# Side-chain swaps in an antibody Fv against a GYD domain-containing protein

The target is a bacterial GYD domain-containing protein.

Target sequence: MPIYITLYNWTDQGIHNVKDAPARIRQTCQSAEAGGGRVLGVFLTMGQYDLVAISEVPDDETYAASLLAQGMMGNVRSTSLRAFSEEEFEGIVGRLP

Starting Fv, numbered sequentially along each chain: VH: EVQLQQSGVELVRAGSSVKMSCKASGYTFTSNQINWVKQRPGQGLEWIGYNHLKRGDATYNEKFKGKTTLTVDKSSNTAYMQLRSLTSEDSAVYFCARLALLNGEYTIDYWGQGTTLTVSS VL: DIQMTQIPSSLSASLGDRVSISCRASQDVLKYLNWYQQKPDGTIKLLIYFADKLQSGVPSRFSGSGSGTDYSLTISNLEQEDIATYFCQQNLIQPWTFGGGTKLEIK

The two are predicted to dock like this:
């Protein structure tokens, strides 16, 4: 299953309603699980980004649909990092000449 | 033409186990998780949990975790629910139901016809 | 667990009437609220999802509204086929929970 790190910023609507965010995050994690994925961690962060999530997803299309659905709710905007586990990285290195 | 075809009426003795089936057709089976819902006669609905069809495990309502086992056979597009240590409290209609992505949220959209379980002493 | 309370538990109305069914959640469900119809033969179908969105193939005389803890299902221009029991359900926080149902009869 592909691994993604999702980096979020609040929209104006999202920060205005930030008291609802813990429940929305819980629901989003449950939706990711319902879609066949697994949430490895979610963090409120200080600095350039406001939230960081680490997840395993069933495929890229399911992940893309979840990002669009989150964006349509109007509370966050996201940037994605396709990630590889340490074990996967070892396998990638093993393919090098 | 999504269809969820459930196994027939079950009459079983208290203390035994039962395994009921839900066969899916009309869509790609692994793209939508299968939920299970209990309805006792004249009462409301209780969510039991759902199969994770790609992962191979399940998510359970804690209330049912010791009572139920949710499994899947991908080769036959069939989800299963096993109930164990049956009591009269387990007598109910059990539905399987598909999760679908509707407007960005996973929602139960199609339901099987239900399997009636009667537990006799 | 989020408790869902439906009012009324049963309802009798005439063909052509407009009826409303209330659903109250024990906490804010952020519009993560669905409505289901169970026909007398036991079959169940989705009517409304995300509080106010109409499922494909459902007649437009069905509508949903509400926010926070208070939601309603409205059926306008009641028809014979609307004889059923109606359930609300929250899908914000697992375990997902259903209301106790509202049985609708046509007099």

All structures and effects described here come from computational prediction, not from measurement.

## Step 1: heavy-chain G104→F

Carrying heavy-chain G104→F, the binder is predicted to bind about as well as the starting design. The glycine in CDR-H3 only grazes target A69, whereas phenylalanine packs against it. An added hydrophobic contact need not bring a net gain, and here it may be offset by the loss of glycine's backbone freedom. The starting sequence remains the working design.

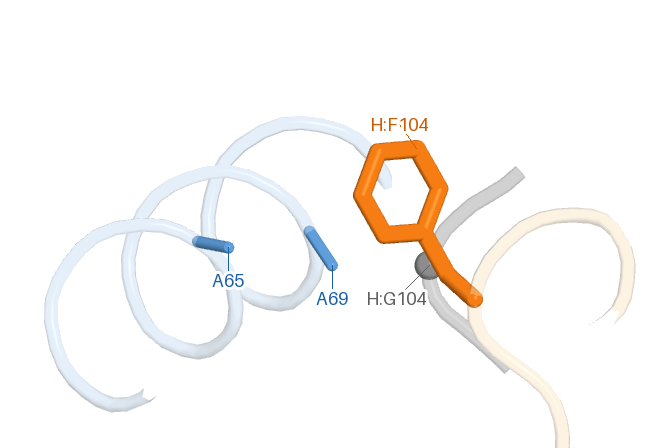
Heavy-chain G104→F beside target A65 and A69, with the old residue in gray, the new one in orange and the target's residues in blue. These views use one predicted model apiece and draw its polar contacts as dashes; the discussion ignores those that don't recur across predictions.

## Step 2: light-chain L30→P + Y32→Q + L92→F

The binder is changed by light-chain L30→P + Y32→Q + L92→F, and what follows is stronger predicted binding. In CDR-L1, proline gives up the contact that L30 makes with target D20, while Q32 keeps the tyrosine's hydrogen bond and packing with target Q27. In CDR-L3, L92 lies against target A23 and Q27, and F92 against Q27 alone.

Elsewhere, heavy-chain R55 gains packing with target R38, and light-chain I93 with target Q27. Light-chain D28 also no longer sits close to target D20. Separating these negative charges may help, but no single swap can take the credit. All three enter the working design.

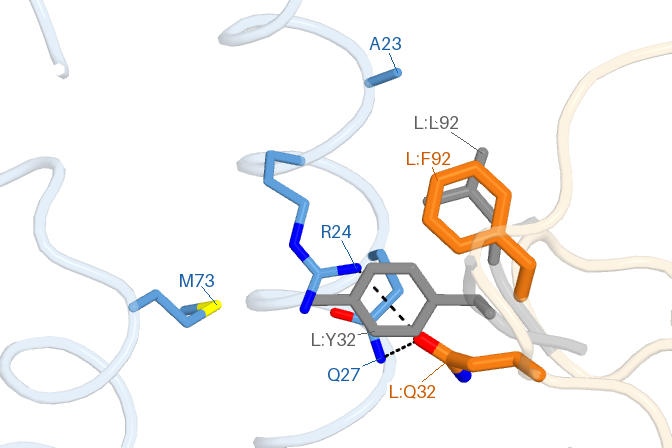
Light-chain L92→F and Y32→Q with target A23, R24, Q27 and M73.

## Step 3: heavy-chain H52→K

If the binder acquires heavy-chain H52→K, the complex is expected to be less stable than that of the working design. The histidine in CDR-H2 makes only marginal contact with target E33. Lysine forms a salt bridge to that glutamate, but heavy-chain R55 loses its own. The new charge seems to compete for a partner that is already well served, and H52 stays.

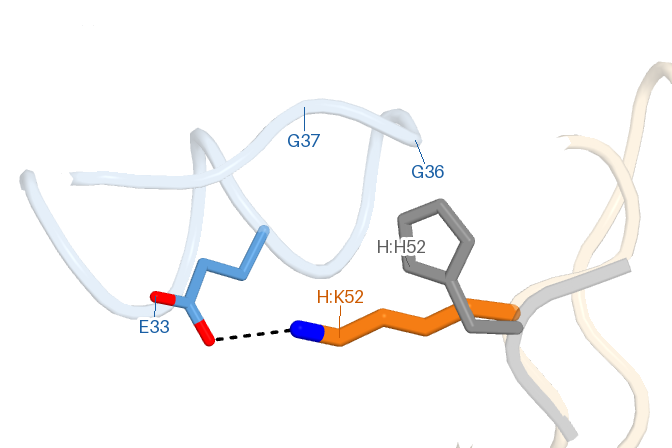
Heavy-chain H52→K near target E33, G36 and G37.

## Step 4: heavy-chain Y106→T

Our model suggests that heavy-chain Y106→T severely hinders recognition of the target. The tyrosine in CDR-H3 covers target S31, A34 and G35, small helical residues that leave room for a broad ring. Threonine instead touches target Q30 and S31, and the binder shifts position.

The backbone of light-chain N91 gains a hydrogen bond to target Q30. However, heavy-chain Y50 loses its hydrogen bond and packing with target A34, and light-chain Q32 loses its hydrogen bond to target Q27. The ring probably helps to seat both chains, and the working design keeps it.

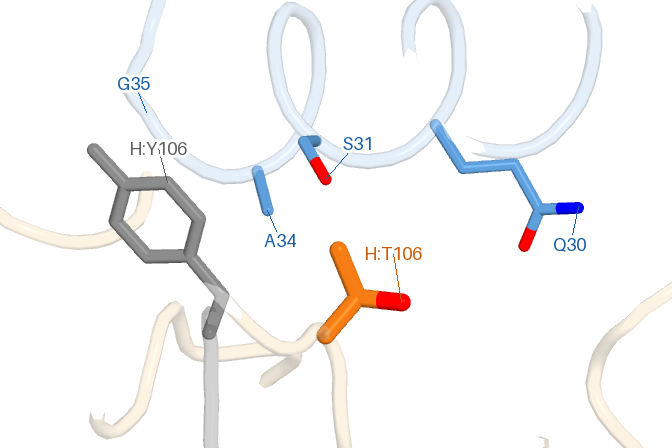
Heavy-chain Y106→T with target Q30, S31, A34 and G35.

## Step 5: heavy-chain R55→K

With heavy-chain R55→K, the binder is predicted to bind more weakly than the working design. This CDR-H2 arginine forms a salt bridge with target E33, hydrogen-bonds to the backbone of target G37, and packs against target R38 despite their like charges. Lysine merely brushes target G36 and G37.

Positive charge alone is therefore not enough. The position appears to need arginine's reach and its flat guanidinium group, which donates hydrogen bonds in several directions. The swap is dropped.

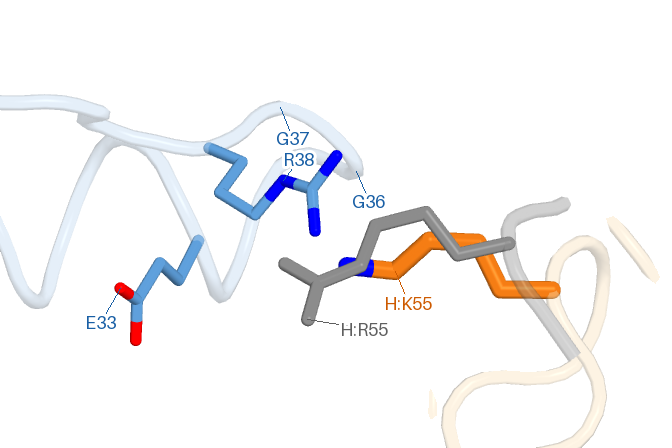
Heavy-chain R55→K among target E33, G36, G37 and R38.

## Step 6: heavy-chain L99→A

The swap is heavy-chain L99→A, and the modelled consequence is impaired binding. The leucine in CDR-H3 rests on target A34, while alanine makes no lasting contact. Heavy-chain Y106 also loses its packing with target S31, although heavy-chain R55 picks up target G36. Shortening the side chain probably leaves a gap beside the helix, so leucine is retained.

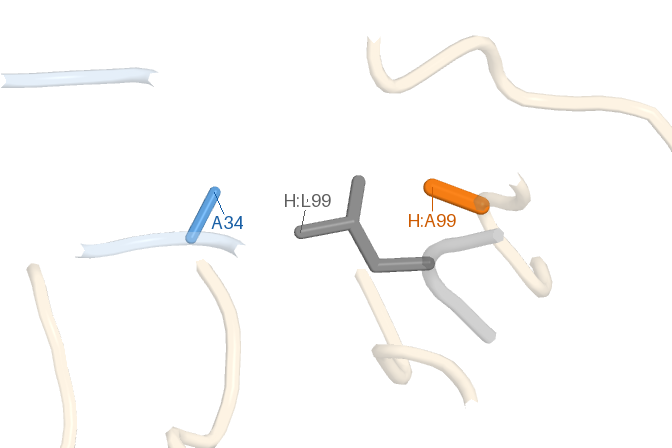
Heavy-chain L99→A next to target A34.

## Step 7: heavy-chain Y50→R + H52→N + R55→N

Should the binder acquire heavy-chain Y50→R + H52→N + R55→N, the complex is predicted to be far less stable. In the working design's CDR-H2, Y50 packs against target A34 and hydrogen-bonds to its backbone, H52 grazes target E33, and R55 engages target E33, G37 and R38.

The variant cannot be placed reliably on the target, so its contacts are unknown. Losing both the aromatic ring and the long arginine at position 55 is a plausible cause, but the swaps cannot be judged separately. None is kept.

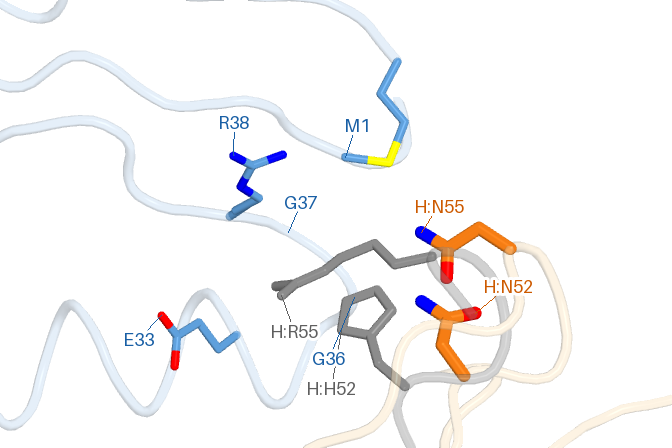
Heavy-chain R55→N and H52→N with target M1, E33, G36, G37 and R38.

## Step 8: heavy-chain R55→L + light-chain F92→K + Q94→F

The model indicates that heavy-chain R55→L + light-chain F92→K + Q94→F greatly hinders recognition. Leucine cannot reproduce the arginine's salt bridge to target E33. In the light chain, a flexible charged side chain replaces the ring lying on target Q27, and a ring replaces the glutamine that contacts target Q30.

No dependable binding arrangement emerges to show what the new residues do. Step 5 makes the loss of arginine a suspect, without clearing the other swaps. The working design stands.

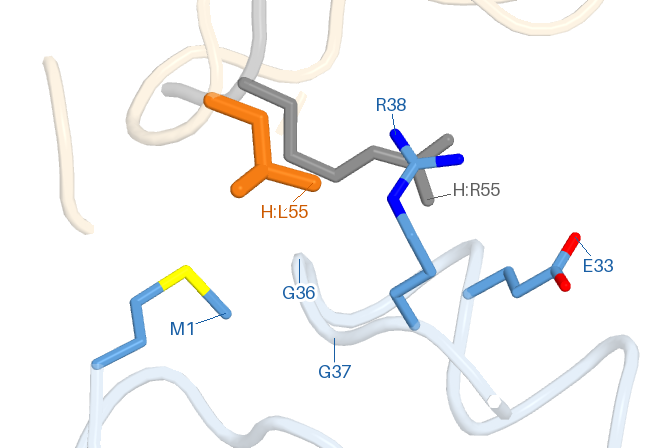
Heavy-chain R55→L with target M1, E33, G36, G37 and R38.

## Step 9: heavy-chain Y50→F + R55→M + L99→P

Carrying heavy-chain Y50→F + R55→M + L99→P, the binder falls far below the working design in predicted binding. Phenylalanine lacks the hydroxyl with which tyrosine can bond to the backbone of target A34. Methionine is long but offers target E33 no charge, and proline may reshape CDR-H3 where leucine meets target A34. These are chemical inferences only, because the variant's placement is uncertain. The swaps are discarded.

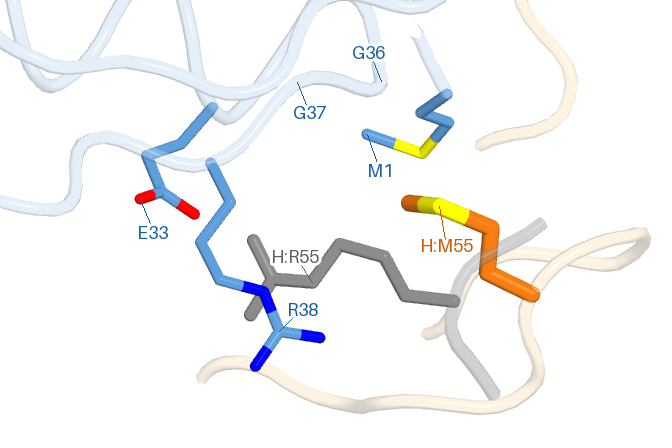
Heavy-chain R55→M near target M1, E33, G36, G37 and R38, with the variant overlaid on the earlier design's pose.

## Step 10: heavy-chain Y50→H + R55→L + L99→H

The binder receives heavy-chain Y50→H + R55→L + L99→H, and what follows is a large loss of computed binding. Polar histidines replace the tyrosine and leucine around target A34, and target E33 again loses its arginine partner. The model settles on no convincing complex, and the working design is unchanged.

Every variant lacking heavy-chain R55 fares worse, although only the lysine swap tests that position alone.

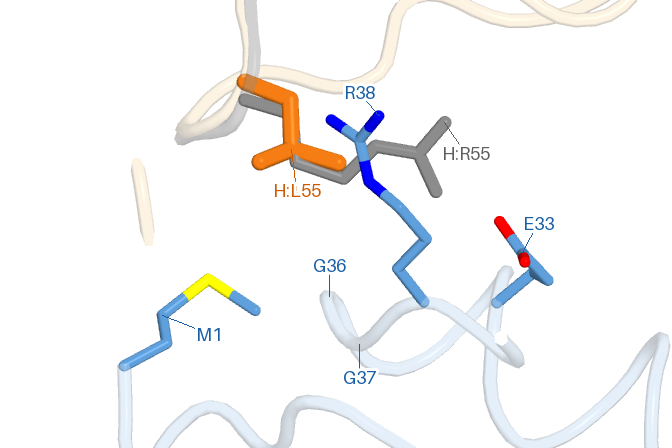
Heavy-chain R55→L near target M1, E33, G36, G37 and R38, with the variant superimposed on the earlier design's pose.

## Step 11: light-chain Q32→Y

Once the binder acquires light-chain Q32→Y, the complex is expected to be more stable. Both residues hydrogen-bond to target Q27 and pack against it, so the contacts alone do not explain the gain. A rigid ring may offer a broader surface and lose less freedom on binding than glutamine does.

Tyrosine returns to the working design, reversing one swap from step 2. That earlier gain thus probably comes from light-chain L30→P, L92→F or both. A favorable combination can hide an unfavorable member.

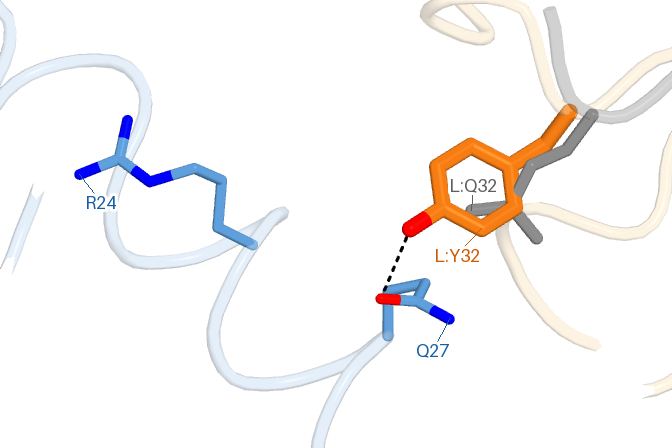
Light-chain Q32→Y beside target R24 and Q27.

## Step 12: light-chain K31→E + F92→I + Q94→F

Our model suggests that light-chain K31→E + F92→I + Q94→F strongly hinders recognition. Position 31 has no stable target contact before or after. Isoleucine touches target A23 and Q27, as F92 now does in the working design. F94 preserves both the packing with target Q30 and the hydrogen bond made by the binder's backbone.

Heavy-chain R55 trades packing with target R38 for G36, and light-chain I93 loses target R26. Meanwhile, heavy-chain Q33 gains packing with target A34, and light-chain F50 with target M73. This mixed picture does not explain so large a drop, and the swaps are not adopted.

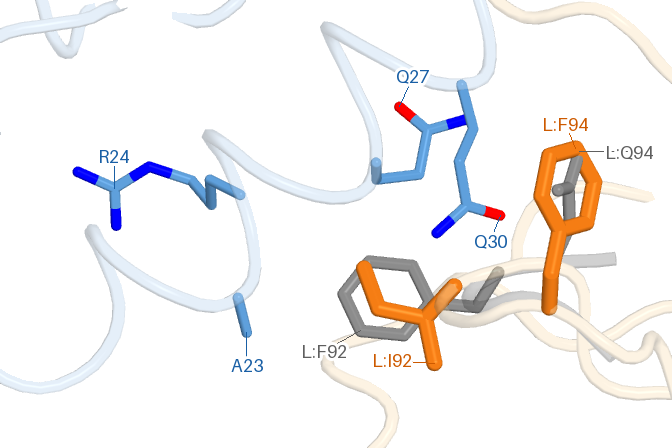
Light-chain F92→I and Q94→F with target A23, R24, Q27 and Q30.

## Step 13: light-chain I93→L

Bearing light-chain I93→L, the binder improves on the working design in predicted binding. Both isomers lie against target R26 and Q27, so there is no new partner to account for the difference. Leucine branches farther from the backbone and may fit the aliphatic stems of those side chains more comfortably. The swap is carried forward.

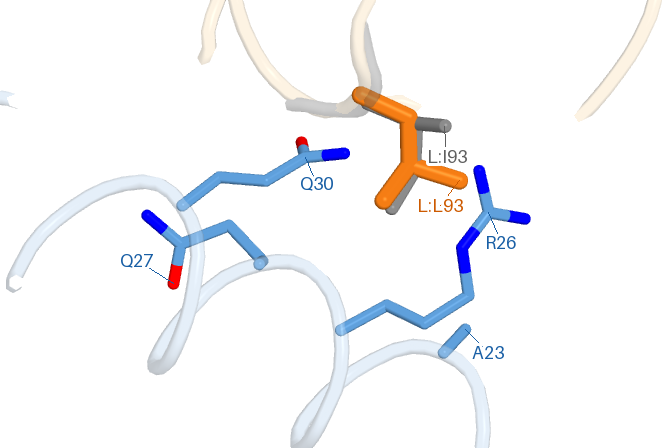
Light-chain I93→L with target A23, R26, Q27 and Q30.

## Step 14: heavy-chain N32→H

The binder is changed by heavy-chain N32→H, with essentially no net effect on modelled binding. Neither residue at this CDR-H1 position holds a contact with the target, which likely explains the indifference. The working design keeps asparagine.

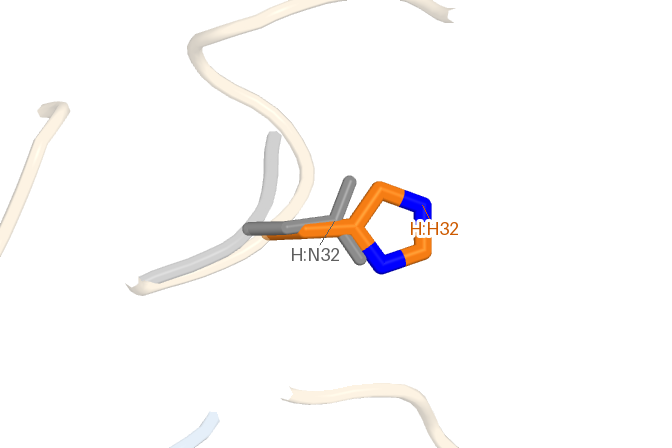
Heavy-chain N32→H, with no target residue near enough to be drawn.

## Step 15: heavy-chain E105→T

Assuming the binder acquires heavy-chain E105→T, the complex is predicted to be about as stable as before. The glutamate in CDR-H3 hydrogen-bonds to target Q27, while threonine makes no persistent contact. That bond seems to add little, perhaps because it barely repays the cost of stripping water from a carboxylate. Glutamate stays.

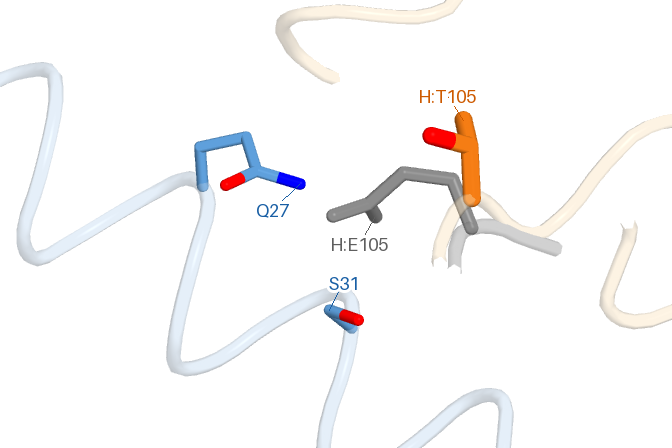
Heavy-chain E105→T near target Q27 and S31.

## The final design: light-chain L30→P + L92→F + I93→L

The best design overall is the one reached in step 13: VH: EVQLQQSGVELVRAGSSVKMSCKASGYTFTSNQINWVKQRPGQGLEWIGYNHLKRGDATYNEKFKGKTTLTVDKSSNTAYMQLRSLTSEDSAVYFCARLALLNGEYTIDYWGQGTTLTVSS VL: DIQMTQIPSSLSASLGDRVSISCRASQDVPKYLNWYQQKPDGTIKLLIYFADKLQSGVPSRFSGSGSGTDYSLTISNLEQEDIATYFCQQNFLQPWTFGGGTKLEIK

It differs from the start only by light-chain L30→P + L92→F + I93→L. Its predicted binding is far better than that of the starting design, although the interface is modelled with only moderate confidence.

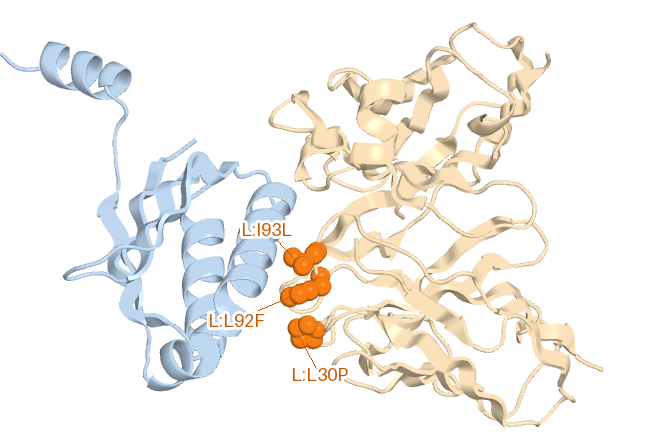
The final complex, with the target in pale blue, the binder in pale orange and the side chains that differ from the start as orange spheres.

## What this target wants from a binder

The predictions favor a binder that covers the target helix from A23 to G35 and reaches the adjoining G36 to R38.

On the heavy chain, they favor a broad aromatic ring at 106 over target S31, A34 and G35, a leucine-sized hydrophobic group at 99 against target A34, and arginine at 55 for target E33 and the G37 backbone. Heavy-chain Q33 and Y50 hydrogen-bond to the backbone of target A34, and heavy-chain D57 forms a salt bridge with target R38 in the final model, though none of these three is tested alone.

On the light chain, they favor packing around target Q27, with tyrosine over glutamine at 32 and leucine over isoleucine at 93. Light-chain P30 and F92, and Q94 against target Q30, are supported only by combined swaps.

The predictions argue against shrinking heavy-chain L99 or Y106, replacing heavy-chain R55 even with lysine, or placing a rival lysine at heavy-chain 52. They are largely indifferent to the swaps tried at heavy-chain 32, 104 and 105, suggesting that fit along the helix matters more than simply adding contacts.